# Designing a minibinder for a strand edge of bacterial acylphosphatase

This site on bacterial acylphosphatase poses a mixed chemical problem. An exposed β-strand edge offers backbone hydrogen bonds, but acidic and basic side chains surround it. A binder has to pair with the strand while accommodating both kinds of charge.

Target sequence: MDIVTDPLIARRVWISGTVQGVGFRYWTEKEAIRLGVGGTVRNLFDQRVEAEFEGPPEAVDSLTEWLRHGPPSARVSGIEVEEREPRGMTRFSAQ

Starting binder, 77 residues: DLLSRANRERYRTADKFLNKVKDFKGYYVEIKEYKGSKFYKYVLKLIAKDGDRRVEIEFFFDTLKEAEKLKKFVLSR

Backbone model:
């Protein structure tokens, strides 16, 4: 049974650099909501930010591109992207 | 200093990535000019695939010299 008529893609992303304490999670959530992307964003103990998200391909690509730069006060020095299977994440939350 | 911390973070992160993909068939690595940043001019890309699983990591640098040093580290692992 195919309940979803539009294709969804999902990604898990790790962002490195000066990315904690600079509003990264707040602005990621705002951008995800604007794009209609569901998922989560959180700080990791190793100073990275992790985001898991899913949605229409164009929206997921747009959020991924935004994450390469982050908010103005961040300085992203690297990004890891893993393609994942959608899990039914319909809301976005900062954790 | 800030450059030293950034380099230590890159090598630590690259090491974690290589451990994550150690059982993949292999990975492709390249350095390209990076036009998308006001801070960095080069990107090192590592792309690993194994069946349906695809993982990619990018590291951003302001000098080619530092990008090439990390590439050598990655290729020597």
């Amino acid at each position: 049974m195919d309940i979803v008529t539009d294709p969804l893609i999902a990604r898990r992303v790790w962002i490195s650099g000066t990315v904690q304490g600079v509003g990264f999670r707040y602005w990621t959530e705002k951008e995800a909501i604007r794009l209609g992307v569901g998922g989560t964003v959180r700080n990791l103990f190793d100073q990275r930010v992790e985001a898991e998200f899913e949605g229409p391909p164009e929206a997921v690509d747009s959020l991924t591109e935004w994450l390469r730069h982050g908010p103005p006060s961040a300085r992203v020095s690297g990004i890891e992207v893993e393609e994942r299977e959608p899990r039914g994440m319909t809301r976005f939350s900062a954790q | 200093d800030l450059l030293s911390r950034a380099n230590r973070e890159r090598y630590r992160t690259a090491d974690k990535f290589l451990n994550k993909v150690k059982d993949f068939k292999g990975y492709y690595v390249e350095i390209k000019e990076y036009k998308g940043s006001k801070f960095y001019k080069y990107v090192l890309k590592l792309i690993a695939k194994d069946g349906d699983r695809r993982v990619e990591i990018e590291f951003f640098f302001d000098t080619l010299k530092e990008a090439e040093k990390l590439k050598k580290f990655v290729l020597s692992r």

All structures and changes in binding described here come from computation, and no experiment has checked them.

At the start, the binder's third strand pairs with the target backbone at S77, I79, V81 and E83. The binder's first helix reaches target D46, E80 and E82, while its loop residues F39 and Y40 rest against target R75. Each step mutates the template, meaning the best design so far, and is compared with it. Mutations are always in the binder.

## Step 1: T to E at position 13, K to L at position 20

Predicted affinity decreases sharply with this pair. Binder T13 only grazes target S16, whereas E13 forms a salt bridge with target R48 but also sits near the like-charged E80. L20 gives up the salt bridges from K20 to target E80 and E82, and binder V55 loses contact with E80. Either mutation could be responsible, and the template stays.

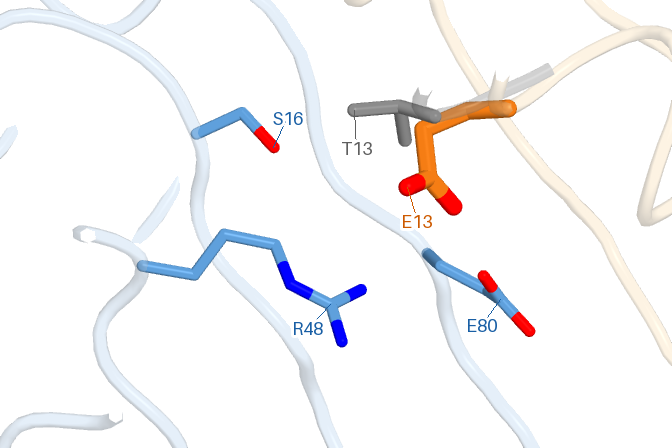
T to E at position 13 beside target S16, R48 and E80, with the old side chain gray, the new one orange and target residues blue. Throughout, dashed lines are the polar contacts of just the one model drawn; the description keeps to bonds found in a majority of the models.

## Step 2: E to Y at position 9, Y to F at position 40

Together these cause a large decrease in predicted affinity. Where E9 brushes target G17, Y9 lies against target S16 and hydrogen-bonds to it. F40 keeps the tyrosine's contacts with target R75 and S77. Elsewhere, binder K16 and R53 lose their salt bridges to target D46 and E82, and binder F17 leaves E80. These indirect losses may outweigh the gains, and neither mutation is kept.

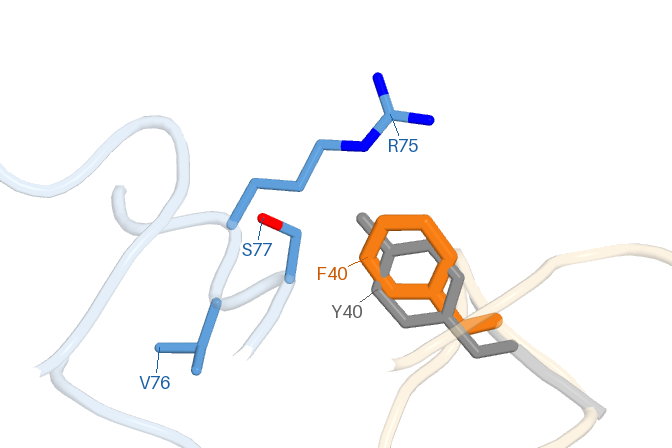
Y to F at position 40, with target R75, V76 and S77.

## Step 3: G to S at position 36

Predicted affinity is essentially unchanged. Glycine and serine both make only glancing contact with target H69 from this loop. Binder Y40 gains a contact with target V76, to no evident benefit, so the template retains G36.

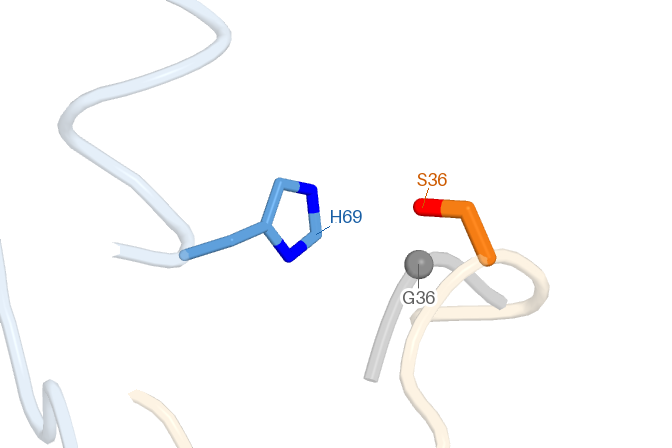
G to S at position 36, near target H69.

## Step 4: E to W at position 56, F to T at position 60

The double mutation decreases predicted affinity greatly, and the binder can no longer be placed reliably. In the template, E56 pairs with the backbone of target V81, while F60 pairs with S77 and covers target V76 through I79. Threonine offers far less surface than a phenyl ring, a plausible cost, but the two mutations cannot be separated. Both are dropped.

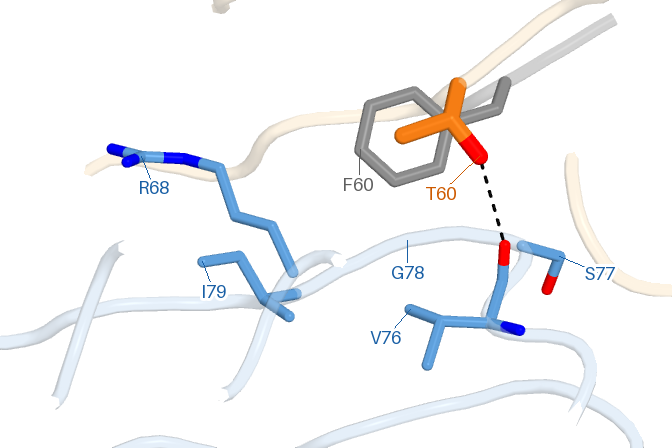
F to T at position 60, with target R68 and V76 through I79.

## Step 5: E to P at position 58

Proline brings a steep decrease in predicted affinity and is discarded. Binder E58 forms a salt bridge with target R68, contacts I79 and hydrogen-bonds to its backbone. Proline has neither a charge nor a backbone NH, so it probably disrupts both the bridge and the strand pairing, although the modelled complex is too uncertain to show this.

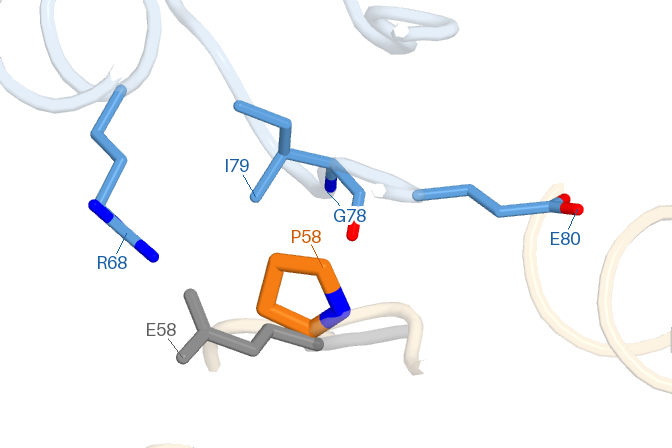
E to P at position 58, laid onto the earlier design's pose, with target R68, G78, I79 and E80.

## Step 6: K to M at position 16, K to R at position 20

Predicted affinity decreases. Binder K16 bridges to target D46 while sitting near the positive R48, whereas M16 merely skims R48. R20 preserves the bridges to target E80 and E82 and adds contact with W14. The lost D46 bridge is one possible cause, but arginine's bulk could also matter. Both lysines stay.

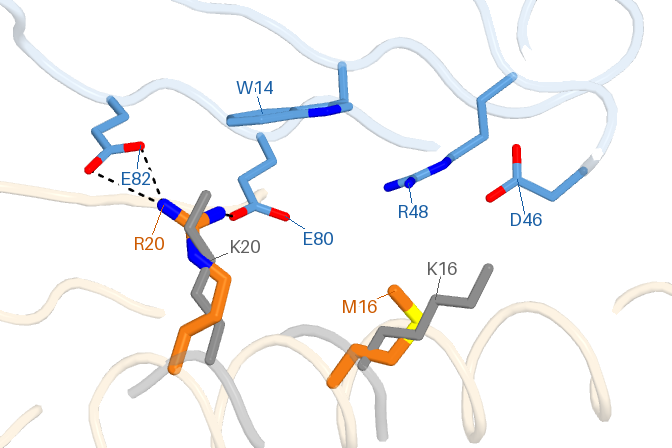
K to M at position 16 and K to R at position 20, with target W14, D46, R48, E80 and E82.

## Step 7: E to S at position 9

Serine leaves predicted affinity about where it is. The faint contact between binder E9 and target G17 disappears, which suggests that this helix side chain contributes little. The template is unchanged.

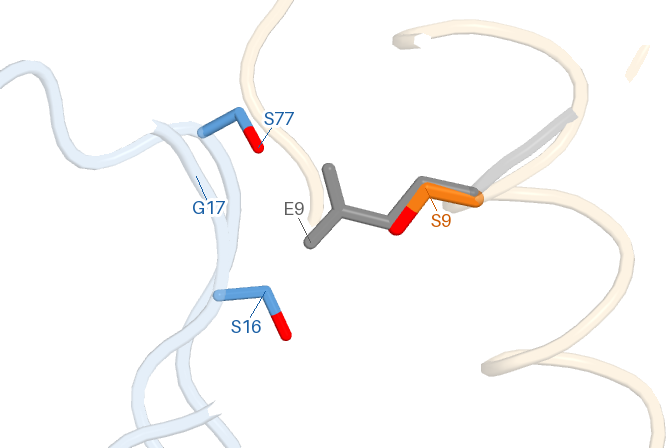
E to S at position 9, with target S16, G17 and S77.

## Step 8: E to S at position 56, T to K at position 63

Predicted affinity increases, and this variant becomes the template. S56 keeps the backbone pairing with target V81, and loop position 63 makes no lasting target contact as either residue. The contacts therefore do not explain the gain. Both mutations make the binder more positive, which might suit the target's acidic E80, E82 and E83, but neither can be credited alone.

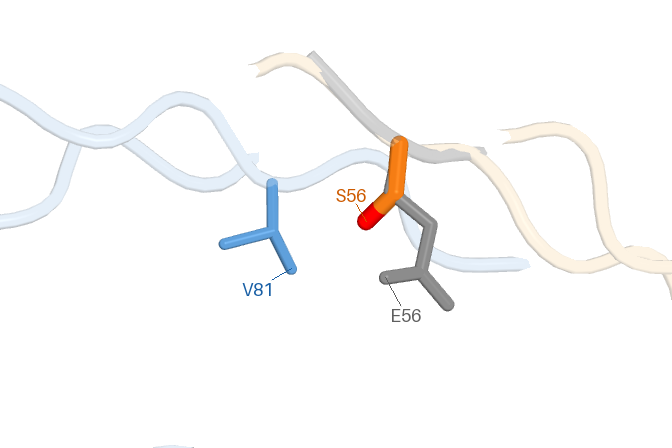
E to S at position 56, opposite target V81.

## Step 9: K to Y at position 20, S to W at position 56

This combination decreases predicted affinity and is set aside. W56 keeps the backbone pairing and spreads across target R11, V81 and E83. Y20, however, replaces the lysine's salt bridges with a hydrogen bond to target E82, and binder K16 loses target D46. The added surface may be too little to repay the lost charge pairing.

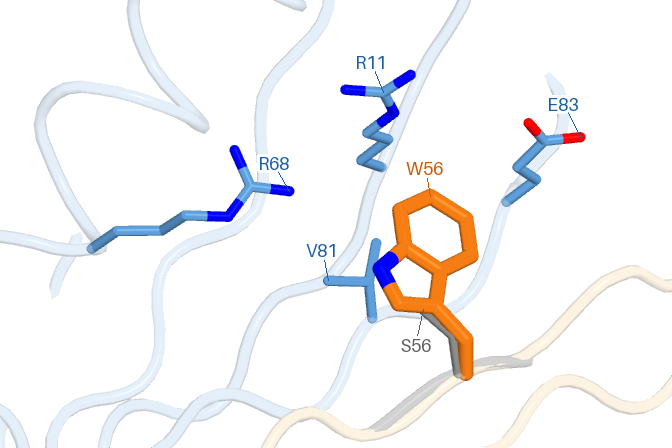
S to W at position 56, with target R11, R68, V81 and E83.

## Step 10: R to L at position 54, E to D at position 58

A large decrease in predicted affinity follows, so the template stands. L54 still contacts target E83 and pairs with its backbone, and D58 retains the interactions with target R68 and I79. The contacts offer little explanation. The shorter aspartate may strain its bridge, or the loss of arginine's charge beside E83 may matter.

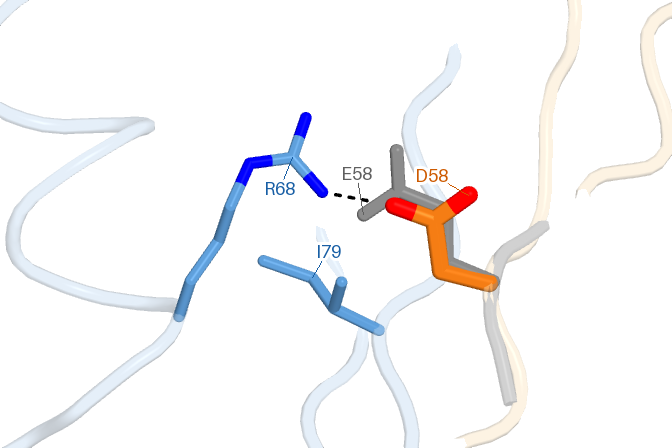
E to D at position 58, with target R68 and I79.

## Step 11: Y to F at position 34

Removing the hydroxyl makes no appreciable difference to predicted affinity. F34 settles against target R68 and H69, which Y34 only grazes, and binder Y40 gains a hydrogen bond to target R75. Meanwhile, binder K45 approaches the like-charged R68, and K16 loses its bridge to target D46. These shifts may cancel, and Y34 remains.

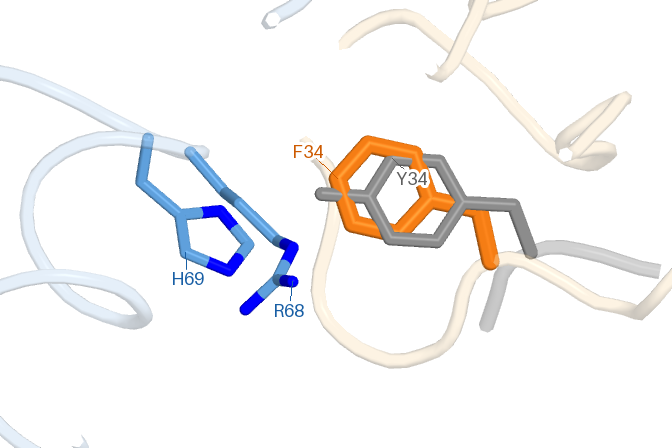
Y to F at position 34, beside target R68 and H69.

## Step 12: K to Q at position 20

Predicted affinity decreases sharply with this single mutation, which is not kept. Glutamine is polar but neutral, and it makes only slight contact with target E80 in place of the salt bridges to E80 and E82. This points to a need for positive charge here, consistent with the leucine and tyrosine variants. The arginine variant cautions that keeping the charge does not guarantee the same result.

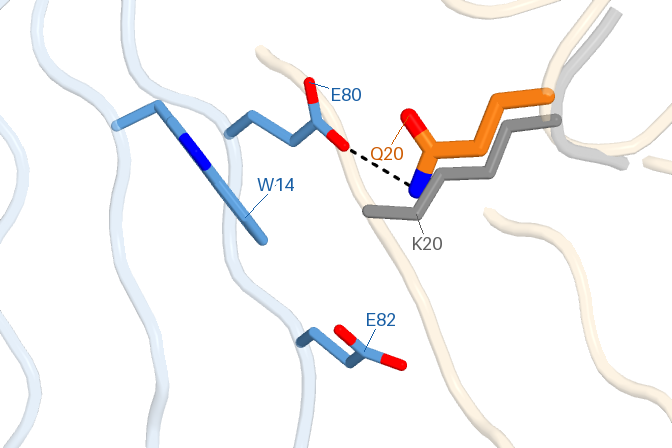
K to Q at position 20, with target W14, E80 and E82.

## Step 13: A to E at position 6

Glutamate increases predicted affinity and joins the template. Binder A6 has no persistent contact with the target, but E6 reaches from the first helix to form a salt bridge with target R75. Binder L2 also comes to rest against R75, and Y40 hydrogen-bonds to it. The gain probably comes from giving this partly enclosed arginine a countercharge.

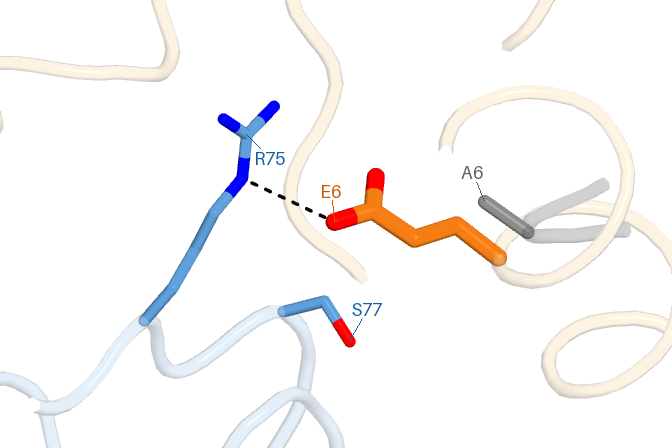
A to E at position 6, with target R75 and S77.

## Step 14: K to R at position 38, F to V at position 60

With these two, predicted affinity decreases substantially, and neither is carried forward. R38 loses the lysine's light contact with target P72. V60 keeps its pairing and contact with target S77 but no longer covers V76, G78 or I79. Binder D62 gains a bridge to target R75, while L2 leaves R75 and K16 loses target D46. The missing ring is the likelier cause, though it is not isolated here.

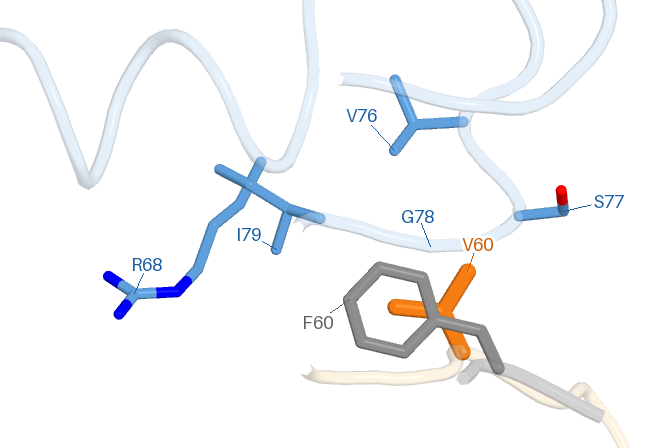
F to V at position 60, with target R68 and V76 through I79.

## Step 15: Y to T at position 28

Predicted affinity holds level. Neither residue at this position in the binder's first strand engages the target, so even a marked change in size seems to matter little. The template keeps Y28.

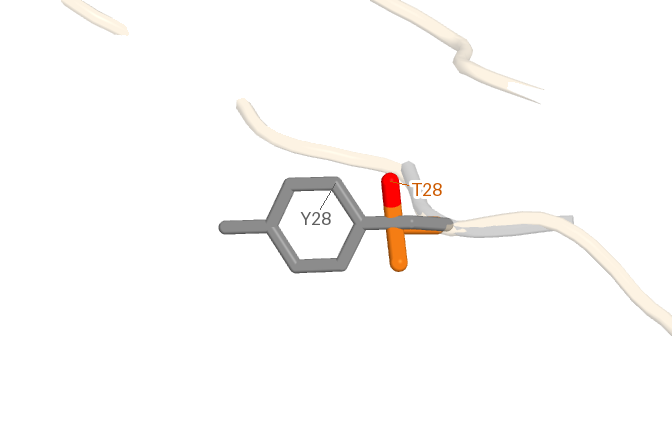
Y to T at position 28, with no target residue close enough to be drawn.

## Step 16: F to H at position 60

Histidine produces a large decrease in predicted affinity and is rejected. H60 still pairs with target S77 and adds a hydrogen bond to the V76 backbone, but it loses the phenyl ring's close fit against V76, G78 and I79. Binder L2 and F39 also lose contact with target R75, and Y40 loses its hydrogen bond there. Together with the threonine and valine variants, this suggests that the patch suits a large nonpolar ring.

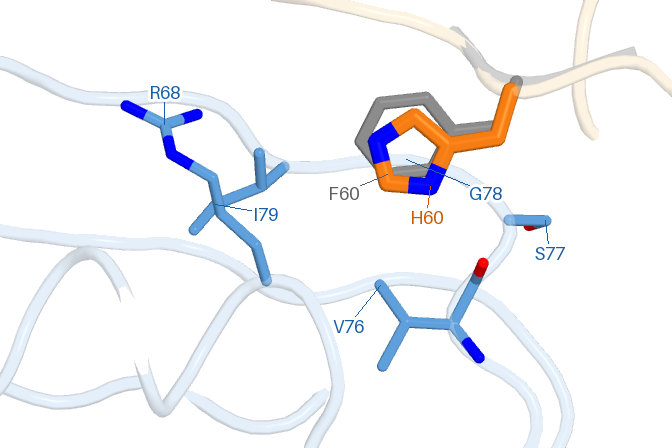
F to H at position 60, with target R68 and V76 through I79.

## The final design

The best design is the template from step 13. It carries A to E at position 6, E to S at position 56 and T to K at position 63. Its predicted affinity is far higher than that of the starting binder, and its interface is modelled with confidence.

Final sequence: DLLSRENRERYRTADKFLNKVKDFKGYYVEIKEYKGSKFYKYVLKLIAKDGDRRVSIEFFFDKLKEAEKLKKFVLSR

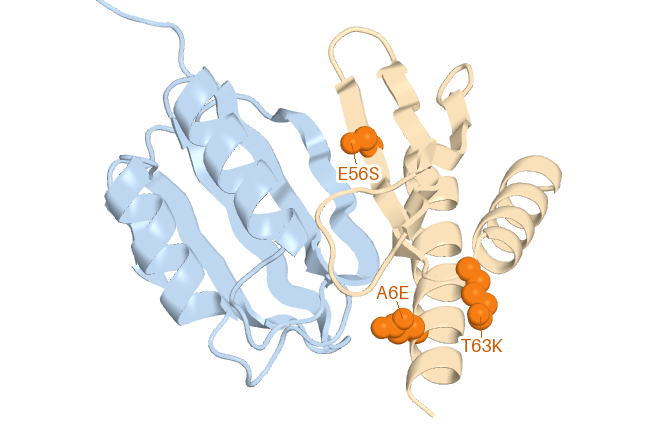
The whole final complex, with the target pale blue, the binder pale orange and the side chains that differ from the start as orange spheres.

## What this target wants from a binder

The predictions favor an unbroken strand pairing, with binder positions 54, 56, 58 and 60 bonded to target E83, V81, I79 and S77. Along this strand, they favor phenylalanine at 60 to cover the V76 to I79 patch and glutamate at 58 to meet target R68. Serine at 56 with lysine at 63 is favored as a pair.

Around the strand, the predictions favor matched charges: lysine at binder position 20 for target E80 and E82, and glutamate at 6 for target R75, which binder L2, F39 and Y40 also surround. The case for binder K16 is weaker, since its bridge to target D46 is lost in one variant without a net penalty. Binder positions 9, 28, 34 and 36 tolerate the single mutations tried.

The predictions argue against proline at 58, a smaller or more polar residue at 60, and a neutral residue at 20. They also argue against trading established interactions for new ones, since several variants gain contacts while their predicted affinity decreases.